Designing an antibody against a DUF3828 protein

An arginine on one of the target's helices is the landmark of this site, with a long side chain that offers both a greasy stem and a charged tip. The target is a DUF3828 domain-containing protein from Acidobacteriota, possibly just one domain of it, and the binder is an antibody Fv with a heavy and a light chain.

The target sequence: MIKAGRASLCAIIALCFFTSLWSQESADDSLPKVALVADNVGPRQIEELTSKSVPRDYAYAWKTMAEALEGNRPNLLGAYFTGFAKDNLVQRIADQKRTGIHTRYVDQGHKLEAIFYSPAGDAMQLRDRARLEIQIMDGSSVIHREQVNLQYLVLMTPGADRWLVRDLETTPEVHP

The starting antibody: VH: QVQLVQSGGGLVKPGGSLRLSCAASGFTSDWLFMSWIRQAPGKGLEWVSDIILDVSRTEYADFVKGRLTISRDNVKNSMYLHMNSLRVEDTAVYYCARSHGLESVWGQGTLVTVSA VL: EIVMTQSPGTLSLSPGETATLSCRASQMVKDNRLAWYQQRRGQAPRLLIYGASTRATDTPDRFRGSGSGTDFILTISRLEPEDFAVYYCQYLYKLILTFGQGTKLEIK

Here is the predicted structure of the unmutated complex.
Amino acid sequence: MIKAGRASLCAIIALCFFTSLWSQESADDSLPKVALVADNVGPRQIEELTSKSVPRDYAYAWKTMAEALEGNRPNLLGAYFTGFAKDNLVQRIADQKRTGIHTRYVDQGHKLEAIFYSPAGDAMQLRDRARLEIQIMDGSSVIHREQVNLQYLVLMTPGADRWLVRDLETTPEVHP
Amino acid sequence: QVQLVQSGGGLVKPGGSLRLSCAASGFTSDWLFMSWIRQAPGKGLEWVSDIILDVSRTEYADFVKGRLTISRDNVKNSMYLHMNSLRVEDTAVYYCARSHGLESVWGQGTLVTVSA
Amino acid sequence: EIVMTQSPGTLSLSPGETATLSCRASQMVKDNRLAWYQQRRGQAPRLLIYGASTRATDTPDRFRGSGSGTDFILTISRLEPEDFAVYYCQYLYKLILTFGQGTKLEIK
Repeated sequence: MIKAGRASLCAIIALCFFTSLWSQESADDSLPKVALVADNVGPRQIEELTSKSVPRDYAYAWKTMAEALEGNRPNLLGAYFTGFAKDNLVQRIADQKRTGIHTRYVDQGHKLEAIFYSPAGDAMQLRDRARLEIQIMDGSSVIHREQVNLQYLVLMTPGADRWLVRDLETTPEVHP
Repeated sequence: QVQLVQSGGGLVKPGGSLRLSCAASGFTSDWLFMSWIRQAPGKGLEWVSDIILDVSRTEYADFVKGRLTISRDNVKNSMYLHMNSLRVEDTAVYYCARSHGLESVWGQGTLVTVSA
Repeated sequence: EIVMTQSPGTLSLSPGETATLSCRASQMVKDNRLAWYQQRRGQAPRLLIYGASTRATDTPDRFRGSGSGTDFILTISRLEPEDFAVYYCQYLYKLILTFGQGTKLEIK
């Protein structure tokens, strides 16, 4: 499962150090590690609460997606997904059910960069650089595993008590 | 409604090369895998190759290994079949397909004719 | 390597009759990942049945898949003119798709 950050422990879990006693007691070792960079986001300035809730909610979205894909359980998706992202994942699970071929993720971390935050605070577009081991399963057999670095274009919008992933699209990595 | 639109076929001499294209409309890169399937004149369906999204996994039928290569461009939502060292027995209609979805989606077919 | 063998090669029937098409696998199939496709003349194939017995979207209820193990059957009740086509069974295992050679259902 998620390799919660040895090297990222100091940097990514700097928030965790400031609240470390209680975060250690509540830590979910399977929760993906997400580091948010929002230095240049606009036009709206990112609030301190938002800078904490967006990466937390994105981490739970990935955990939820991984569980839904592995278990063929589309009903889990509504907790953190909506719009096209949810519809596309529901379709992907239907495809998995037909073939017996499904995806298991070992999440190794996400670098999440906020690139647009709407003036009303109701939409955020982000770029996610994800490090994953993807396992392709045929029933109970692993038929392929591979370390990948994938880039996603992400659209998040607020729900009642959390941010939801509305769009999640794989994009090719552009050379630096 | 989701569609697969194919292009790139034609007449080529033995030993020649072609690239077949399959462009998707109306669906995202979240598909699990896509296939090439061919049908020689008057014959049945024959699987050629598969490609999986997000990983480097491909599969090929034994009769095409080393001569045909499948690839995908996620930005263009397109799949390609790169065909080299073509033989007369490769003459067929080539279909791209989402061969595993609850709603089967097949391209219209592209004819490849290999003759001297 | 799994081989799918269909029988008969050609089946001649009249509208209103019931067609029975057979597909035999060369070895036991574990997860019942058998599908049936219809191909009308000049068209791309169309999925009819997946999971051996589950009808795909828009497949009329007169199409029924059955069987398990090595022996699978497609039954088409109350044949309509548009049902006279070629039918293929197909098995998927570890990304390898194997088609039967097809059964041509032709009008008598």

Our arginine is target R98. Numbering runs sequentially along each chain, without any antibody scheme. Every structure and outcome here comes from computer prediction, with nothing measured at the bench. Each step mutates the baseline, the best design so far, and is judged against it.

Q: What happens with light L92→K, in CDR-L3?

A: Predicted binding is sharply reduced, and the baseline stays. The leucine rests against target T99 and I101, whereas the lysine variant cannot be placed reliably. A charge probably suits this largely nonpolar spot poorly.

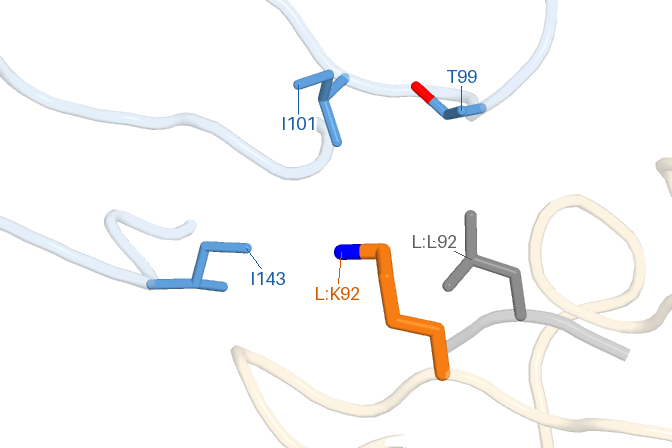
Light L92→K near target T99, I101 and I143, with the old side chain gray, the new one orange and target residues blue. Only one of the repeated predictions is pictured each time, with dashes for its possible hydrogen bonds; some don't hold up in repeat predictions, and the text doesn't count them.

Q: How does heavy T28→S / light R33→N fare, in CDR-H1 and CDR-L1?

A: It is predicted to impair binding severely and is dropped. Heavy T28 only grazes target E169, but light R33 forms a salt bridge with target D138, hydrogen-bonds to the T99 backbone and lies along T99 and G100. No dependable complex emerges. Short, neutral asparagine is the likelier cause, though the pairing prevents proof.

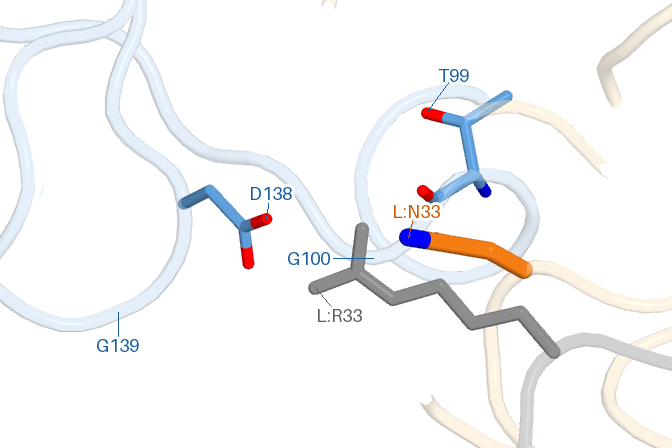
Light R33→N with target T99, G100 and D138.

Q: What about heavy G101→I / light D31→S, in CDR-H3 and CDR-L1?

A: Predicted binding falls steeply, so neither is kept. The glycine's backbone hydrogen-bonds to target R98, while light D31 has no lasting partner on the target. The variant's placement is uncertain, but bulky, branched isoleucine may crowd the loop against the helix.

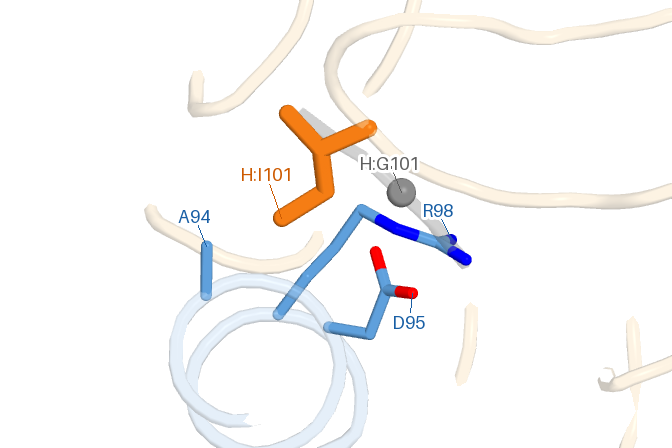
Heavy G101→I beside target A94, D95 and R98.

Q: What comes of heavy R57→Y / heavy G101→A, in CDR-H2 and CDR-H3?

A: Predicted binding is improved, and both mutations enter the baseline. Tyrosine keeps the arginine's contact with target H144 but gives up its hydrogen bond to the I143 backbone. Alanine preserves the backbone bond to target R98, although heavy H100 loses its own. A ring may suit the strand surface, and a methyl may fit where isoleucine would not, but the contacts alone do not explain the gain.

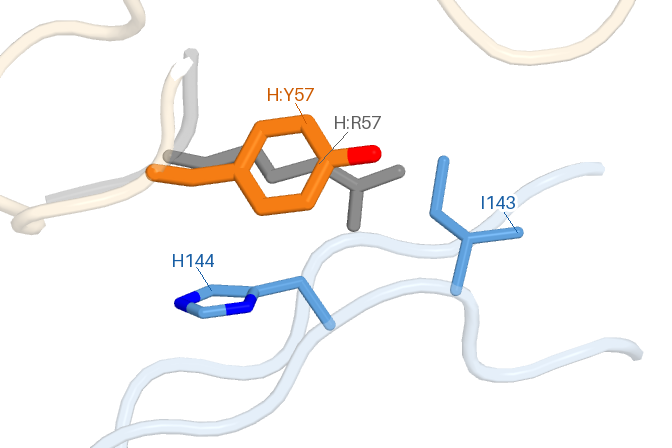
Heavy R57→Y with target I143 and H144.

Q: What does heavy F27→Q / heavy S56→L do, in CDR-H1 and CDR-H2?

A: Predicted binding is greatly reduced, and we set the pair aside. Glutamine finds target F84, which the phenylalanine did not hold. However, serine's backbone and side-chain hydrogen bonds to target E146 vanish, and heavy V55 comes away from H144 and E146. Leucine has no hydroxyl to offer a carboxylate, which plausibly loosens the loop.

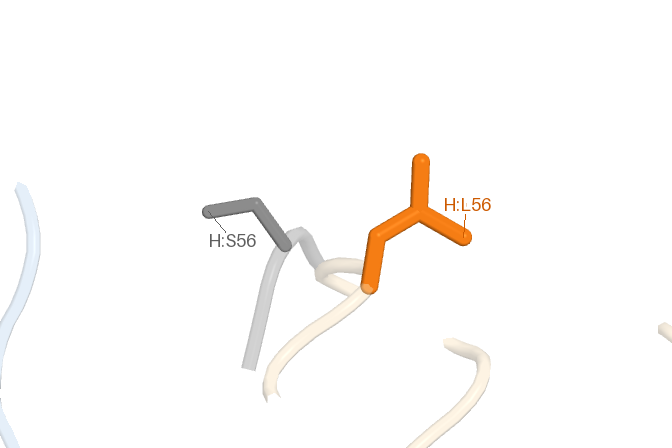
Heavy S56→L, with the old binder laid onto the new pose and no target residue near enough to draw.

Q: And heavy I52→F / heavy R98→E, in CDR-H2 and CDR-H3?

A: Predicted binding is essentially unchanged, so the baseline stands. Phenylalanine meets target I136 just as isoleucine does. Heavy R98 only brushes target D95 in this baseline, and glutamate puts a like charge near it. New contacts, from heavy F27 to target F84 and light R33 to the G100 backbone, may offset that repulsion.

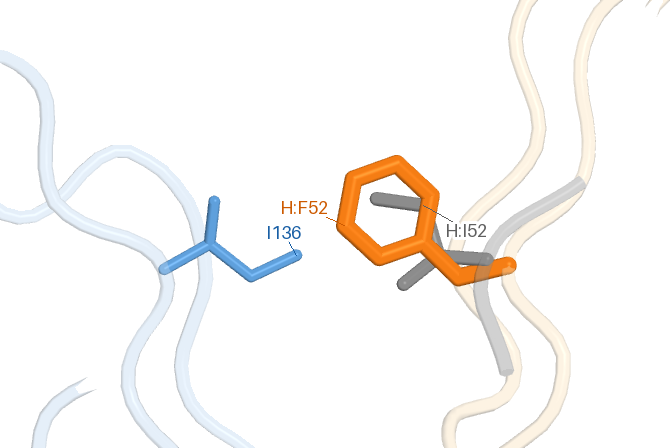
Heavy I52→F next to target I136.

Q: Where does heavy F27→L / heavy S56→N take us?

A: Predicted binding is reduced, and neither mutation survives. Position 27 makes no regular contact either way. Asparagine retains the backbone bond to target E146 but loses the side-chain one, and heavy V55 leaves target H144. Gains at target N88 and R92 apparently do not compensate, suggesting that serine's small size and hydroxyl both matter.

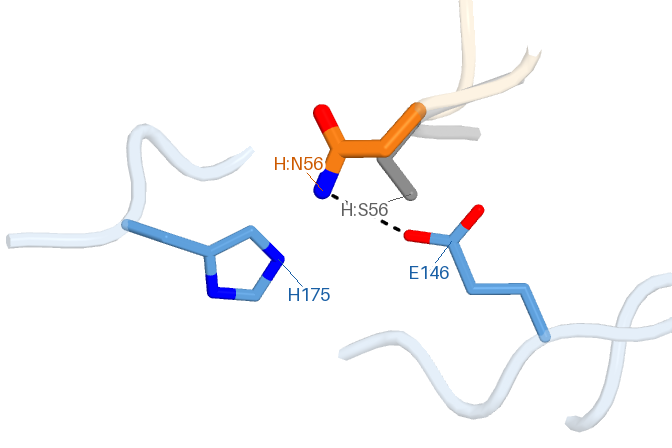
Heavy S56→N with target E146 and H175.

Q: What is the effect of light R33→Q / light L95→I, in CDR-L1 and CDR-L3?

A: The pair is predicted to impair binding and is discarded. The arginine's hold on target T99, G100 and D138 goes, as does the leucine's on I101 and I143. Neither replacement finds a stable partner, and the antibody shifts position. Lost charge or altered branching could be responsible.

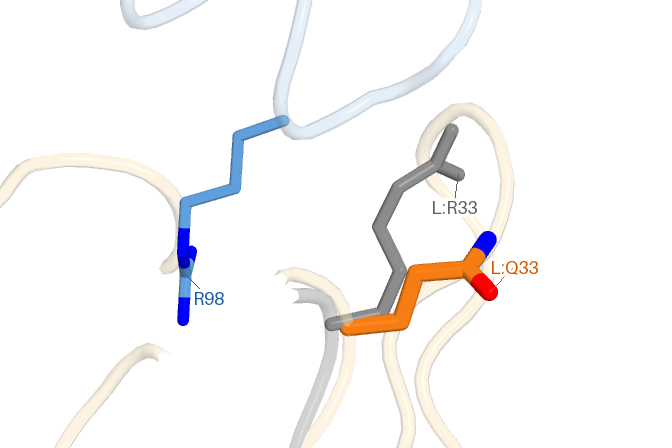
Light R33→Q and target R98, with the old binder laid onto the new pose.

Q: What follows from heavy L53→F, in CDR-H2?

A: This mutation is predicted to improve binding and joins the baseline. Neither side chain consistently touches the target. Elsewhere, heavy L102 gains contact with target A94, while heavy D54 loses L150. The benefit may be indirect, through loop shape, but the contacts leave it unexplained.

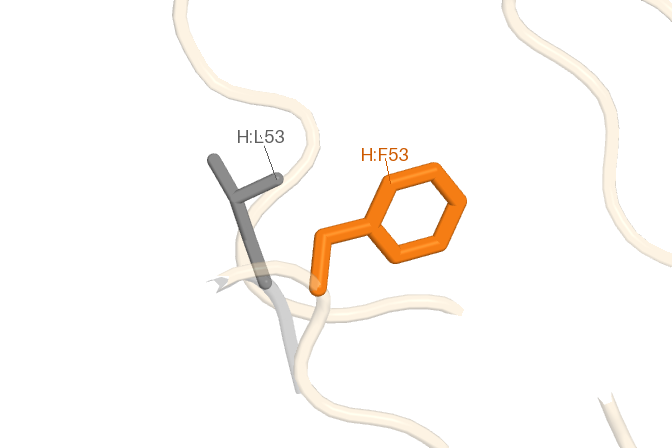
Heavy L53→F, with no target residue close enough to draw.

Q: How about heavy Y57→L / light Y50→F, the latter in the framework?

A: Predicted binding drops a long way, so both tyrosines stay. Heavy Y57 leans on target H144 and light Y50 on target R98, and the variant yields no trustworthy arrangement. Losing a flat ring at one site or a hydroxyl at the other could be the cause.

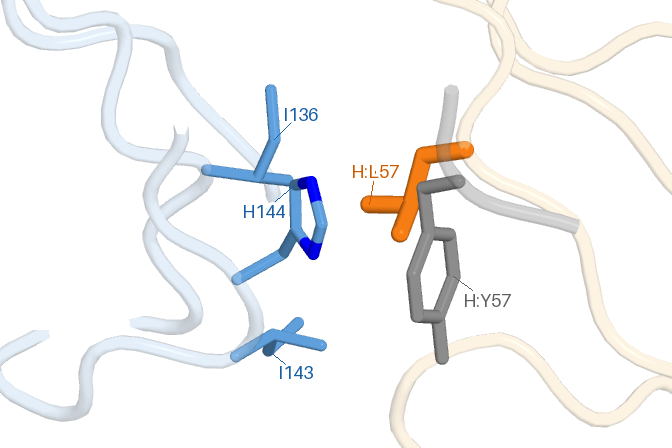
Heavy Y57→L near target I136, I143 and H144, with the variant laid onto the earlier design's pose.

Q: What does heavy S56→Y / light R33→N give?

A: A large reduction in predicted binding leaves the baseline in place. The mutations replace the serine that bonds to target E146 and the arginine that pairs with target D138, and the complex no longer resolves convincingly. Tyrosine has a hydroxyl, but probably holds it too far out. Either change could account for the loss.

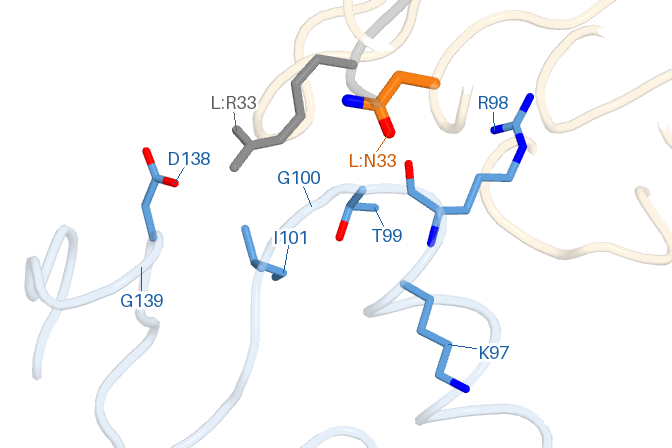
Light R33→N amid target T99, G100, I101 and D138.

Q: What happens with heavy S104→F, in CDR-H3?

A: Predicted binding is reduced, and serine remains. Both residues merely skim target R98, yet heavy S99 and A101 lose their backbone bonds to that arginine, and heavy H100 parts from target T99. The large ring seems to disturb the loop around it.

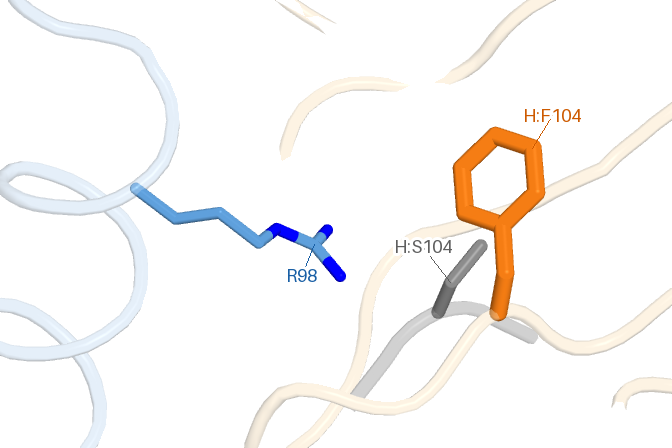
Heavy S104→F beside target R98.

Q: How does heavy F33→I / heavy D54→L turn out, in CDR-H1 and CDR-H2?

A: Predicted binding is greatly improved, and this becomes the baseline. Position 33 stays off the target. The aspartate only skirts target I134, V148, L150 and T170, whereas leucine settles against I134 and L150. Heavy Y57 gains target I143, light K94 bonds to S141 and light L95 meets T99, though some contacts with target R98 and the T99 backbone lapse. Replacing a charge beside a hydrophobic patch is the natural explanation, but heavy I33 may share the credit.

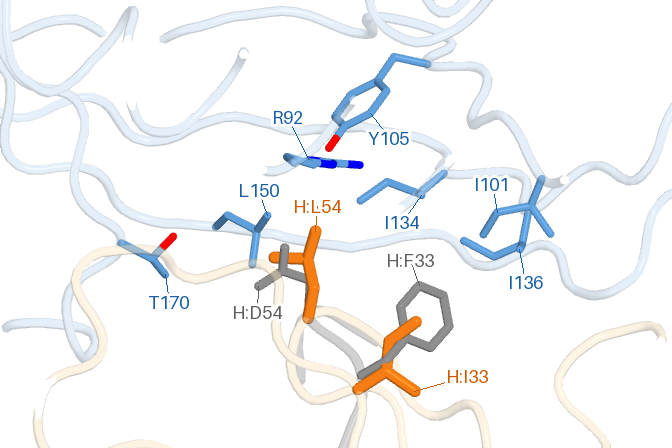
Heavy D54→L / heavy F33→I with target residues including I134, I136, L150 and T170.

Q: What about heavy D30→N / heavy L102→K, in CDR-H1 and CDR-H3?

A: The pair is predicted to impair binding strongly and is left behind. Asparagine keeps the contacts with target T170 and adds a bond to the L168 backbone. Lysine holds target A94 and D95 but loses the leucine's contact with R98, perhaps because the positive charges repel. The light chain's new contacts with target S141 and T99 also disappear.

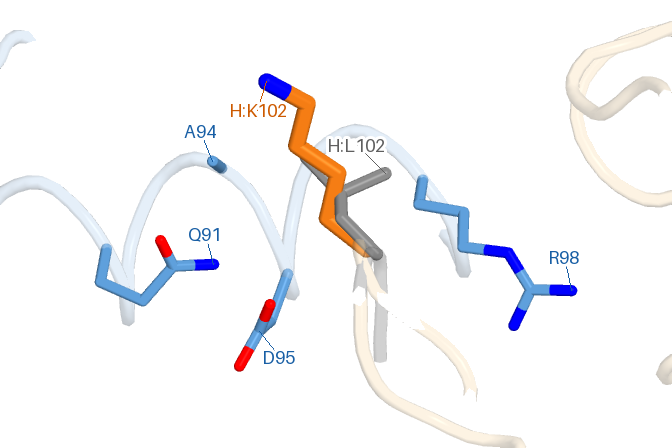
Heavy L102→K with target Q91, A94, D95 and R98.

Q: What comes of heavy W31→Y / heavy H100→Y, in CDR-H1 and CDR-H3?

A: Predicted binding is reduced, so we keep the baseline. Tryptophan spans target R92, I101, T103 and I136, while tyrosine reaches only R92 and I136. Position 100 touches target T99 either way, and several light-chain contacts rearrange. The smaller ring at 31 probably fills its space less well.

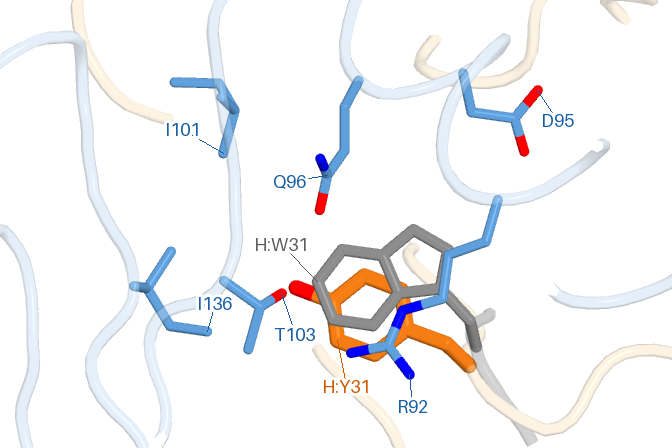
Heavy W31→Y among target R92, I101, T103 and I136.

Q: And light A35→R, in CDR-L1?

A: This is predicted to impair binding and is not adopted. Alanine sits just within reach of target R98, but arginine finds no partner. Light Y37 loses its bond to target R98, while heavy L54 and Y57 lose L150 and I143. Added bulk and positive charge may unsettle the whole fit.

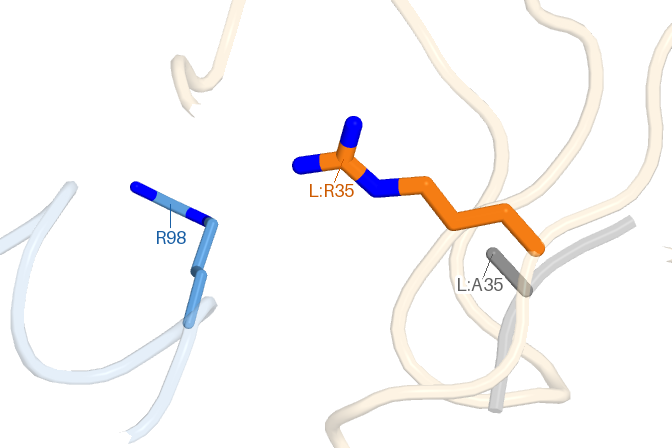
Light A35→R near target R98.

The best design overall carries heavy F33→I / L53→F / D54→L / R57→Y / G101→A. Its interface is confidently modelled, and its predicted binding is far better than at the start.

The final antibody: VH: QVQLVQSGGGLVKPGGSLRLSCAASGFTSDWLIMSWIRQAPGKGLEWVSDIIFLVSYTEYADFVKGRLTISRDNVKNSMYLHMNSLRVEDTAVYYCARSHALESVWGQGTLVTVSA VL: EIVMTQSPGTLSLSPGETATLSCRASQMVKDNRLAWYQQRRGQAPRLLIYGASTRATDTPDRFRGSGSGTDFILTISRLEPEDFAVYYCQYLYKLILTFGQGTKLEIK

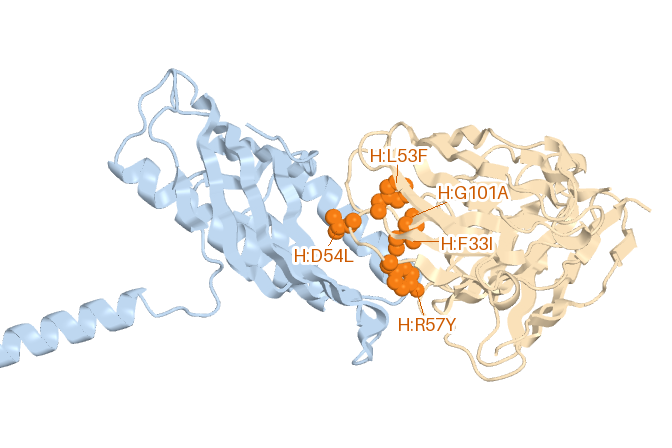
The whole final complex, with the target pale blue, the antibody pale orange and side chains that differ from the start as orange spheres.

So what does this target want? On its strands, the predictions favor hydrophobic cover with well-placed polar partners: leucine at heavy 54 against target I134 and L150, valine at heavy 55, a small hydroxyl at heavy 56 for target E146, and tyrosine at heavy 57 over target I143 and H144. A long positive side chain at light 33 answers target D138, and a broad ring at heavy 31 spans target R92 to I136.

On the helix, they favor surrounding target R98 with uncharged residues, namely heavy L102, light Y37 and light Y50, and keeping leucine at light 92 against target T99. Heavy R98 pairs with target D95 but appears more negotiable.

They disfavor positive charge at light 92, light 35 and probably heavy 102, and bulk at heavy 104 and probably heavy 56 and 101. Preferences drawn from paired mutations are the less certain ones, and all await experiment.